User: The target is a bacterial tetratricopeptide repeat protein.

Target sequence: MNFEAFTNSLSQAVPSKELSVYLQSLWYDGKGDWNKAHTIIQDMEDETGSWIHAYLHRKEGDKWNANYWYTRASKSMPHYDLEQEWEEIVKALL

Starting minibinder: QRYSAENLTPEQRASLEQIRDNLDALLAAIAEMDDKPSEHVLEELERFRRILEEERYEELDELDIDPNDPKQDGLRGRRKDIETALQ

Backbone model:
């Protein structure tokens, strides 16, 4: 699916089960369920999981905690806004 | 079967030194932040620093980390990094 279809799917009650675990996390965050998004990815040890984990902590204002997870993702904390980062991560994973 | 410093390989020592250096840099950065971690998180980060510097890795199990508190995710991740380096 493309980005527009992904964002349109936020009107549904649940994410498609065919989405990756990473996209399901971002789907719940996009729907406003930060806790569910965090629960889905919190134990991921790879760079992709770490990037989403970092983004979620940046979104909640926990910059020192987010810094750890950006480092594990081999990234630095962005200076652009959260909506742009969410879009960037989703597009990278579609 | 707890961790010990006596039998660390050069690769394990290098990994632990990198973790220590990153932690020292973080603690220095936190001192300049407006939005500091909680007192509890700061205390546990200092315990991490002492464990690494004094090579008292058996004390990792004594860290007070709540696995269900998202604000402590970075503590949990750092403990895991040290444990992985010791394996």
């Amino acid at each position: 699916m493309n980005f527009e279809a992904f964002t349109n799917s936020l009107s549904q009650a649940v994410p498609s089960k065919e989405l990756s675990v990473y996209l399901q996390s971002l789907w719940y965050d996009g729907k406003g369920d930060w806790n569910k998004a965090h629960t889905i990815i919190q134990d991921m040890e790879d760079e992709t999981g770490s990037w989403i984990h970092a983004y979620l902590h940046r979104k909640e204002g926990d910059k020192w905690n987010a810094n750890y997870w950006y480092t594990r993702a081999s990234k630095s904390m962005p200076h652009y806004d959260l909506e742009q980062e969410w879009e960037e991560i989703v597009k990278a994973l579609l | 079967q707890r961790y010990s410093a006596e039998n660390l390989t050069p690769e394990q020592r290098a990994s632990l030194e990198q973790i220590r250096d990153n932690l020292d840099a973080l603690l220095a950065a936190i001192a300049e932040m407006d939005d500091k971690p909680s007192e509890h998180v700061l205390e546990e980060l200092e315990r991490f620093r002492r464990i690494l510097e004094e090579e008292r890795y058996e004390e990792l199990d004594e860290l007070d980390i709540d696995p269900n508190d998202p604000k402590q995710d970075g503590l949990r991740g750092r403990r895991k990094d040290i444990e992985t380096a010791l394996q």

All structures and binding effects here are computed, not measured.

The first mutant puts aspartate in place of binder Lys71, a loop residue grazing target Glu60, Asp62, Trp64 and Asn65, and glutamine in place of Gly77 in helix 4, whose backbone hydrogen-bonds to target Tyr68. How does it fare?

Expert: It greatly underperforms the starting design in silico and has no reliable pose. Aspartate may repel the target's nearby acids, though neither edit is tested alone.

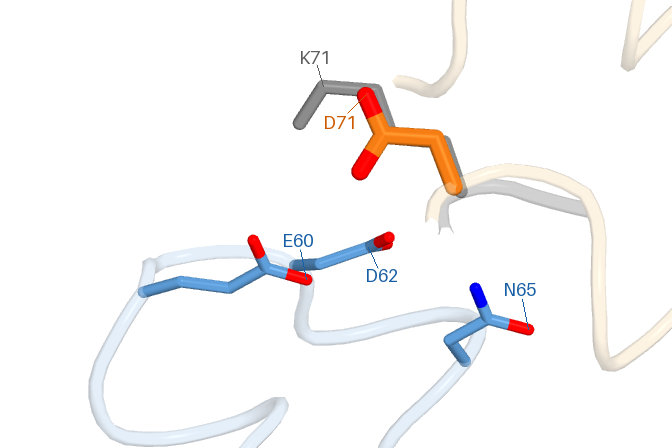
Aspartate (orange) in place of Lys71 (gray), with target Glu60, Asp62 and Asn65 (blue). Each close-up shows one of several predicted models, with close polar atoms joined by dashes; the text follows the consensus of the predictions, so the two can differ.

User: What about serine in place of that Gly77, with histidine in place of Lys80, which brushes target Glu45?

Expert: The modelled interaction gets much weaker, leaving no dependable structure to explain why. The starting design remains the current lead.

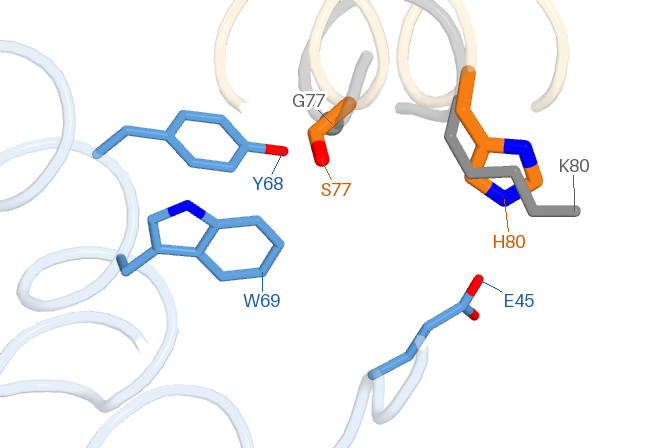
Serine and histidine in place of Gly77 and Lys80, with target Glu45, Tyr68 and Trp69.

User: And proline in place of Gly74 in helix 4, whose backbone hydrogen-bonds to target Asn65, plus glutamine in place of Gly77?

Expert: This mutant far outperforms the start in silico and becomes the current lead. Pro74 rests against target Trp64, Asn65 and Tyr68, while Gln77 hydrogen-bonds to target Glu45 and lies against Tyr68, Trp69 and Arg72. Binder Arg78 and Asp81 each lose a contact with target Tyr68. The new side chains probably fill space the glycines leave empty, and may stiffen the helix.

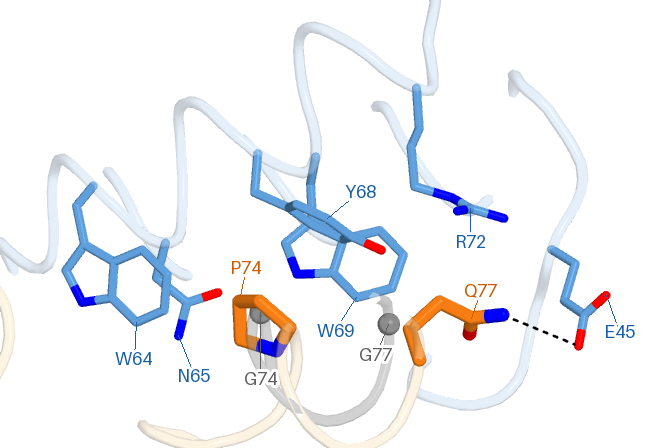
Proline and glutamine in place of Gly74 and Gly77, with target Glu45, Trp64, Tyr68 and Trp69.

User: Next come serines in place of Pro70 and Asp73. The loop proline touches target Trp34 and His38, with a backbone hydrogen bond to Asn65. The helix 4 aspartate hydrogen-bonds to target His38, His53 and His57.

Expert: The mutant underperforms badly in silico and cannot be placed with confidence. Serine is plausibly too short to reach the histidines or replace proline's packing.

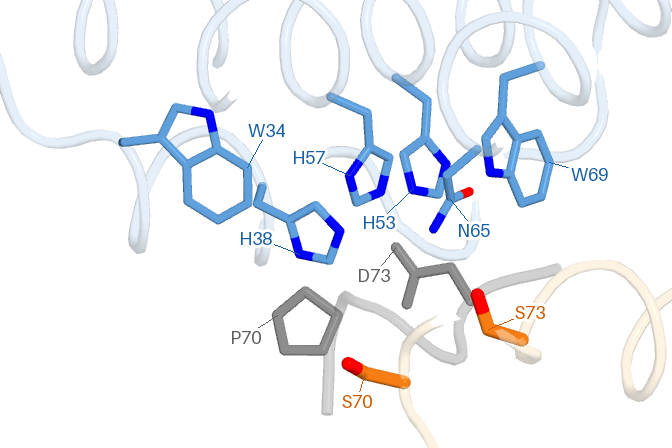
Serines in place of Pro70 and Asp73, with target Trp34, His38, His53 and His57.

User: What of arginine in place of Asp73, with valine in place of Ile30, which skims target Trp64 from helix 1?

Expert: A far weaker modelled interaction results, with no credible pose. A long, positive side chain probably fits poorly among histidines that accommodate a small acid.

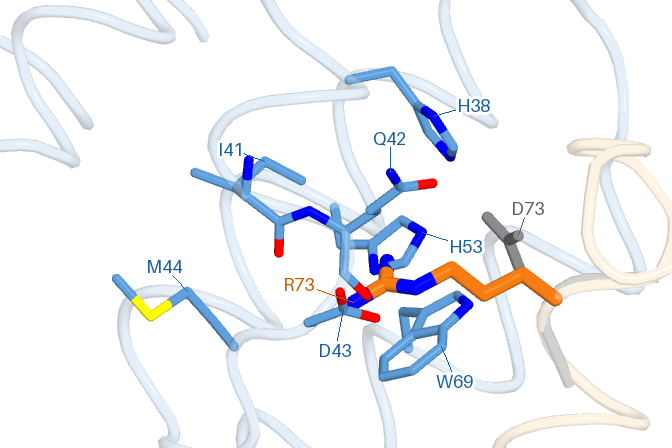
Arginine in place of Asp73, overlaid on the earlier pose, with target His38, Asp43 and His53.

User: Take leucine in place of Asp73 and tyrosine in place of Gln77, which contacts target Glu45, Tyr68, Trp69 and Arg72.

Expert: In silico, that pair underperforms by a wide margin, and its placement is uncertain. Leucine's side chain cannot hydrogen-bond to the histidines, and tyrosine may be too bulky.

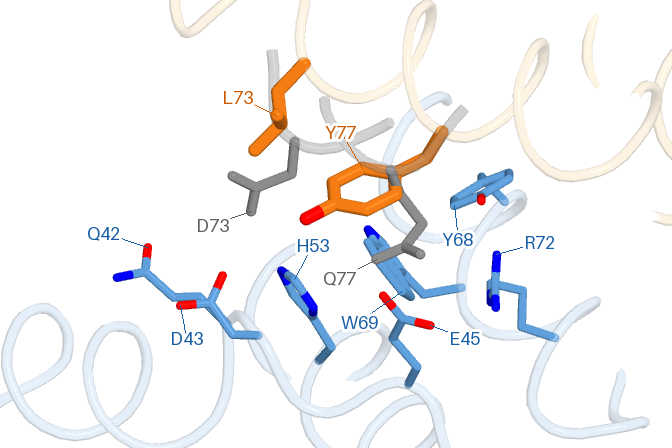
Leucine and tyrosine in place of Asp73 and Gln77, with target Glu45, His53, Tyr68 and Trp69.

User: How about aspartate in place of Leu45, which grazes target Trp64 from helix 2, and arginine in place of Asp81, which salt-bridges target Arg72 from helix 4?

Expert: The modelled interaction weakens sharply, and no convincing complex emerges. Arginine could repel target Arg72, while a charge replacing leucine could disturb the binder's own packing.

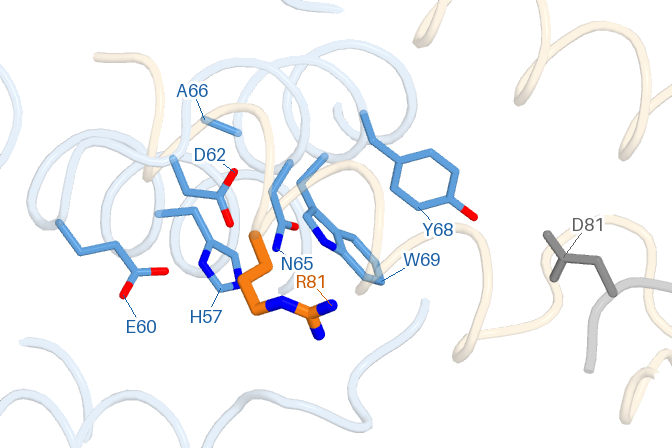
Arginine in place of Asp81, overlaid on the earlier pose, with target Asn65, Tyr68 and Trp69.

User: Suppose methionine goes in place of Asp81, and serine in place of Ala29, a helix 1 residue with no consistent target contact.

Expert: The modelled interaction gets stronger, making this the current lead. Ser29 makes no lasting contact, and Met81 only brushes target Arg72. Elsewhere, binder Leu45 settles against target Trp64 and binder Arg78 hydrogen-bonds to target Tyr68, while Gln77 loses its bond to target Glu45. These mixed shifts do not clearly explain the gain.

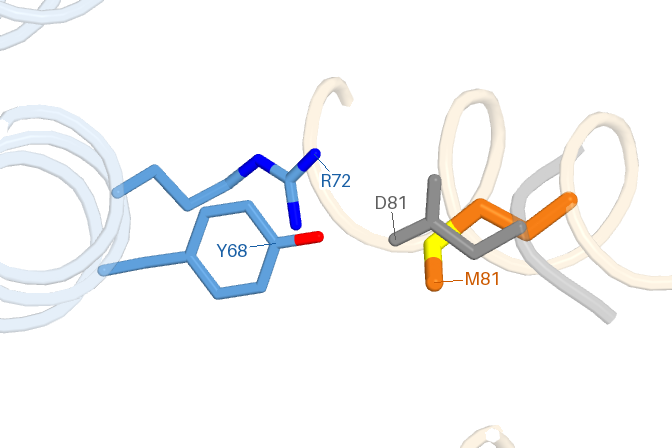
Methionine in place of Asp81, with target Tyr68 and Arg72.

User: Now asparagine in place of Asp35, a loop residue against target Lys63, and valine in place of Leu45, against target Trp64?

Expert: It heavily underperforms the current lead in silico, without a trustworthy pose. Losing an acid beside the lysine or shortening the leucine could be responsible.

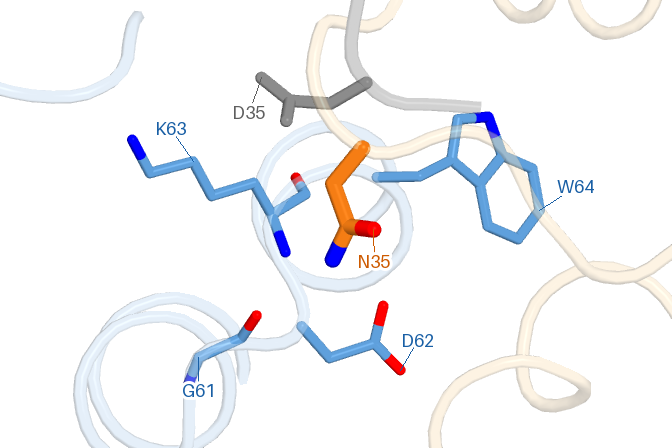
Asparagine in place of Asp35, overlaid on the earlier pose, with target Asp62, Lys63 and Trp64.

User: Consider arginine in place of loop residue Met33, which touches target Trp64 and Asn67, and tyrosine in place of Arg78, which hydrogen-bonds to target Tyr68 near Arg72.

Expert: The modelled interaction is about unchanged, so neither edit is kept. Arg33 scarcely reaches target Asn67, Tyr78 leans on target Tyr68, and binder Asp35 gains contact with target Trp64. Relief of charge repulsion may offset the lost methionine packing.

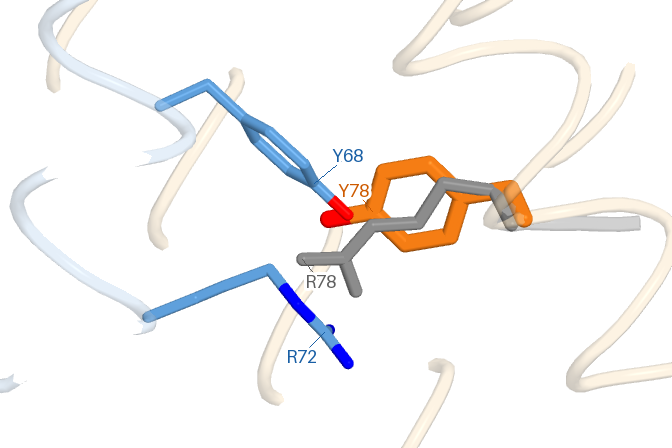
Tyrosine in place of Arg78, with target Tyr68 and Arg72.

User: And valine in place of Ile30, now resting on target Trp64, with arginine in place of Lys71, which skims target Asp62 and Asn65?

Expert: It roughly ties in silico, and the current lead stays. Arg71 salt-bridges target Asp62, but Val30 hardly reaches the tryptophan and binder Gln77 loses some packing, so the effects may cancel.

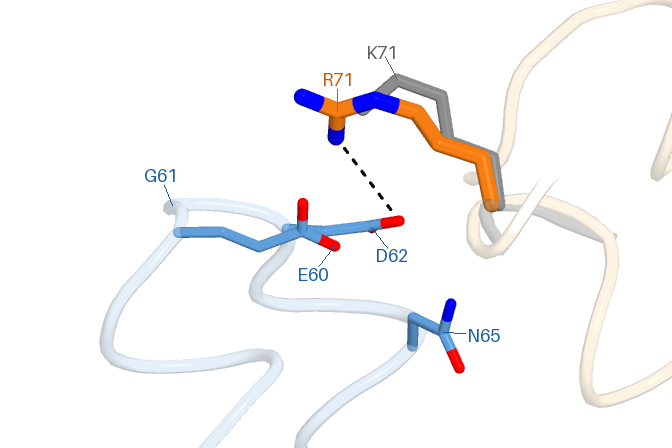
Arginine in place of Lys71, with target Glu60, Asp62 and Asn65.

User: What happens with glycine in place of Gln77, which lies across target Tyr68, Trp69 and Arg72, and glutamine in place of Thr84, which has no steady partner?

Expert: The modelled interaction becomes much weaker. Gly77 only grazes those residues, and a new hydrogen bond from Gln84 to target Glu45 does not compensate. This suggests Gln77's packing matters, though the edit is not isolated.

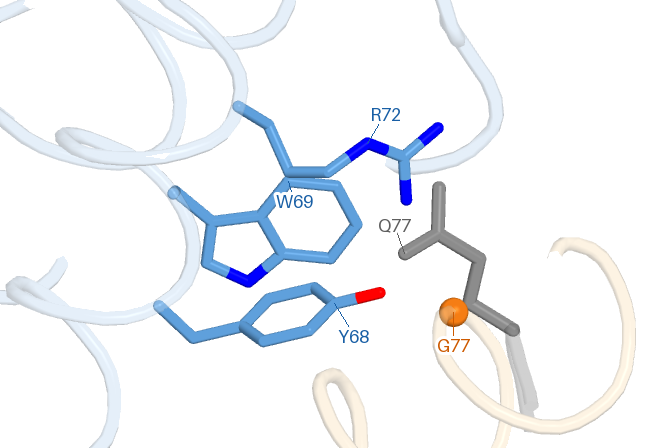
Glycine in place of Gln77, with target Tyr68, Trp69 and Arg72.

User: Then glutamine in place of Leu45, against target Trp64, and leucine in place of Pro70, against target Trp34 and His38?

Expert: This mutant underperforms severely in silico, with no reliable docking. The loop may need proline's shape, or position 45 a large hydrophobic side chain.

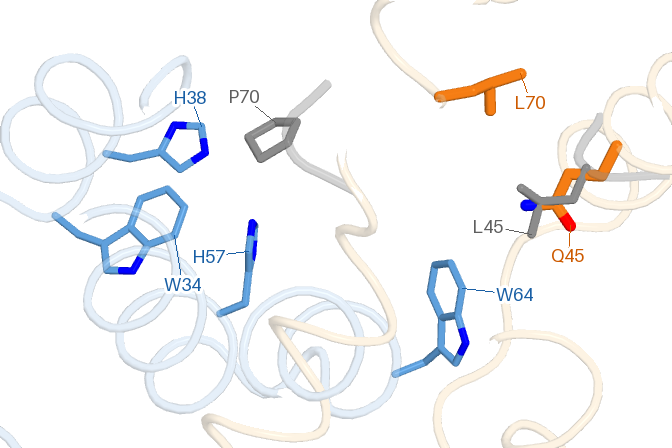
Glutamine and leucine in place of Leu45 and Pro70, overlaid on the earlier pose, with target Trp34, His38 and Trp64.

User: How about isoleucine in place of Arg78, which contacts target Tyr68 close to Arg72, and aspartate in place of Met81, which brushes that target arginine?

Expert: It outperforms the current lead in silico, and both edits carry forward. Ile78 sits against target Tyr68, and Asp81 regains its salt bridge to target Arg72, although binder Leu45 loses its packing against target Trp64. Exchanging repulsion for attraction near the arginine is the likely benefit.

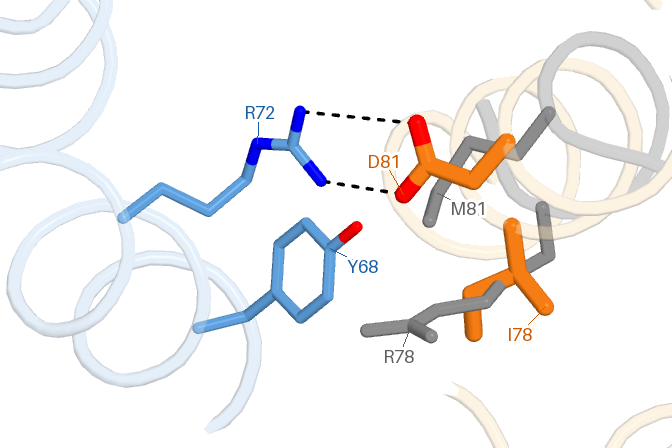
Isoleucine and aspartate in place of Arg78 and Met81, with target Tyr68 and Arg72.

User: Next is glutamine in place of Pro70, beside target Trp34 and His38, and glutamate in place of Asp73, among the target's histidines.

Expert: The modelled interaction gets far weaker. Both positions keep their hydrogen bonds, but Glu73 lacks the packing against target His53 and Trp69, and binder Arg76 loses its salt bridge to target Asp43. The longer acid or a looser loop may shift the helix.

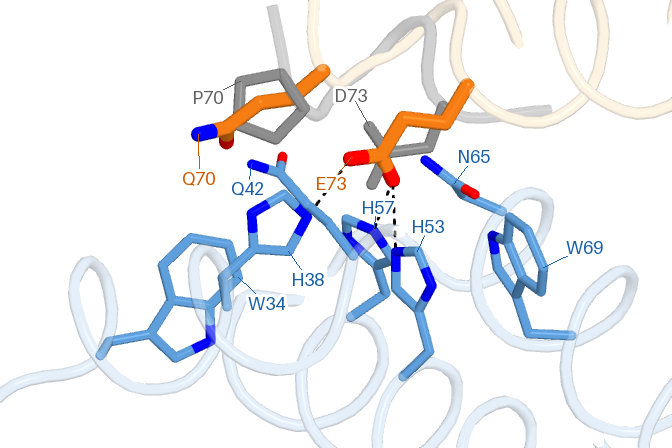
Glutamine and glutamate in place of Pro70 and Asp73, with target Trp34, His38, His53 and His57.

User: What about leucine in place of Ile78, on target Tyr68, and isoleucine in place of Lys80, now salt-bridged to target Glu45?

Expert: Performance in silico is about level, and the current lead stands. Both new residues only skim those partners, hinting that the two contacts are dispensable.

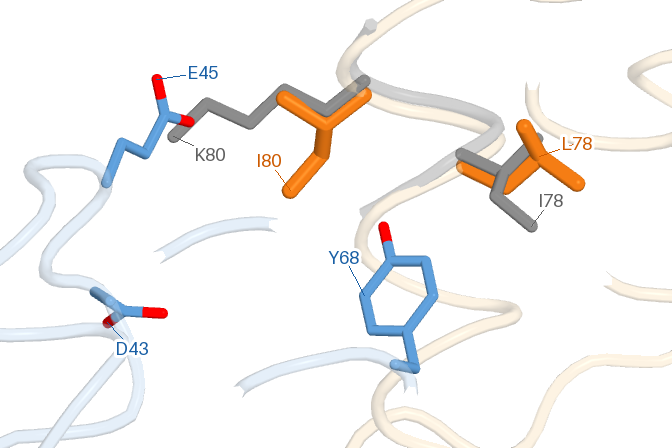
Leucine and isoleucine in place of Ile78 and Lys80, with target Asp43, Glu45 and Tyr68.

User: Take isoleucine in place of Met33, which touches target Lys63 and Trp64, and asparagine in place of Asp35, which hydrogen-bonds to their backbone near target Asp62.

Expert: The modelled interaction hardly changes, so the edits are dropped. Ile33 still meets target Trp64, and Asn35 bonds to the backbone of target Gly61. These similar contacts seem to suffice.

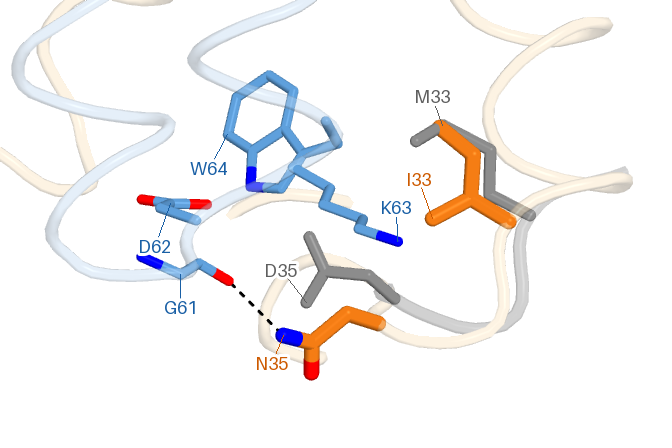
Isoleucine and asparagine in place of Met33 and Asp35, with target Gly61, Lys63 and Trp64.

User: And histidine in place of that Asp35, with arginine in place of Pro37, a loop residue on target Trp64?

Expert: It underperforms greatly in silico. Both new residues touch target Trp64, and Arg37 salt-bridges target Asp62. Losing Asp35's hydrogen bonds and proline's rigidity may outweigh those contacts.

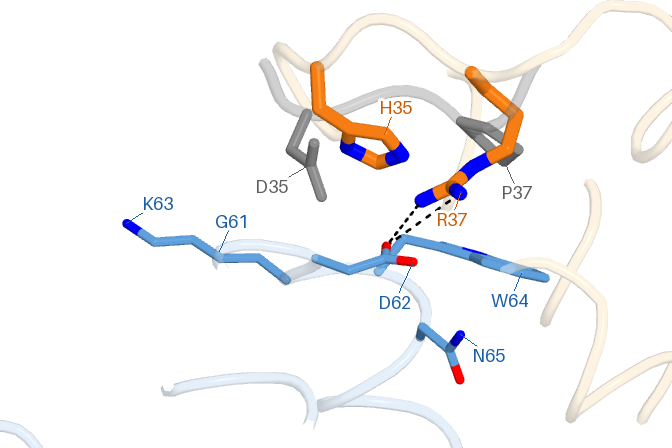
Histidine and arginine in place of Asp35 and Pro37, with target Asp62, Lys63 and Trp64.

User: Which design is best overall?

Expert: The current lead, which far outperforms the start in silico and has a confidently predicted interface. It carries serine in place of Ala29, proline in place of Gly74, glutamine in place of Gly77 and isoleucine in place of Arg78.

Its sequence: QRYSAENLTPEQRASLEQIRDNLDALLASIAEMDDKPSEHVLEELERFRRILEEERYEELDELDIDPNDPKQDPLRQIRKDIETALQ

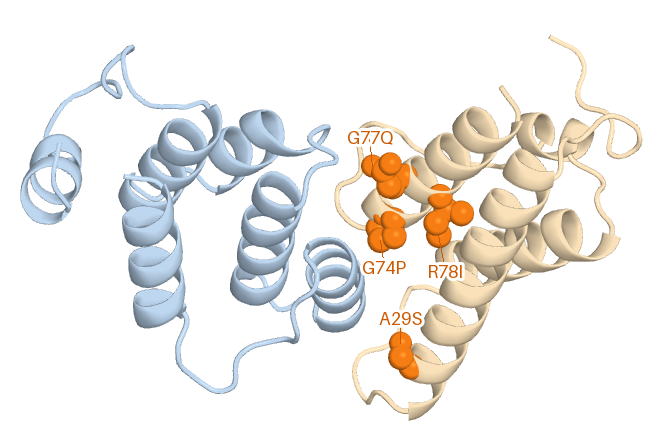
The final complex, with the target pale blue, the binder pale orange and side chains differing from the start as orange spheres.

User: What does this target want from a binder?

Expert: Paired edits leave individual roles inferred, but the predictions favor a short acid at binder position 73 for target His38, His53 and His57, with binder Pro70 against target Trp34. They favor Pro74 and Gln77 together over glycines, covering target Trp64, Tyr68 and Trp69. A hydrophobic residue at 78 paired with aspartate at 81 suits target Tyr68 and Arg72, while binder Arg76 complements target Asp43. Nonpolar side chains at binder positions 30, 33, 37 and 41 surround target Trp64, and a small hydrogen-bonding residue at 35 meets the nearby target backbone.

The predictions disfavor replacing the binder's Asp73 or its prolines at 37 and 70, making Leu45 smaller or polar, and adding like charges beside target Asp62 or Arg72. An extra salt bridge is no guarantee of a stronger modelled interaction.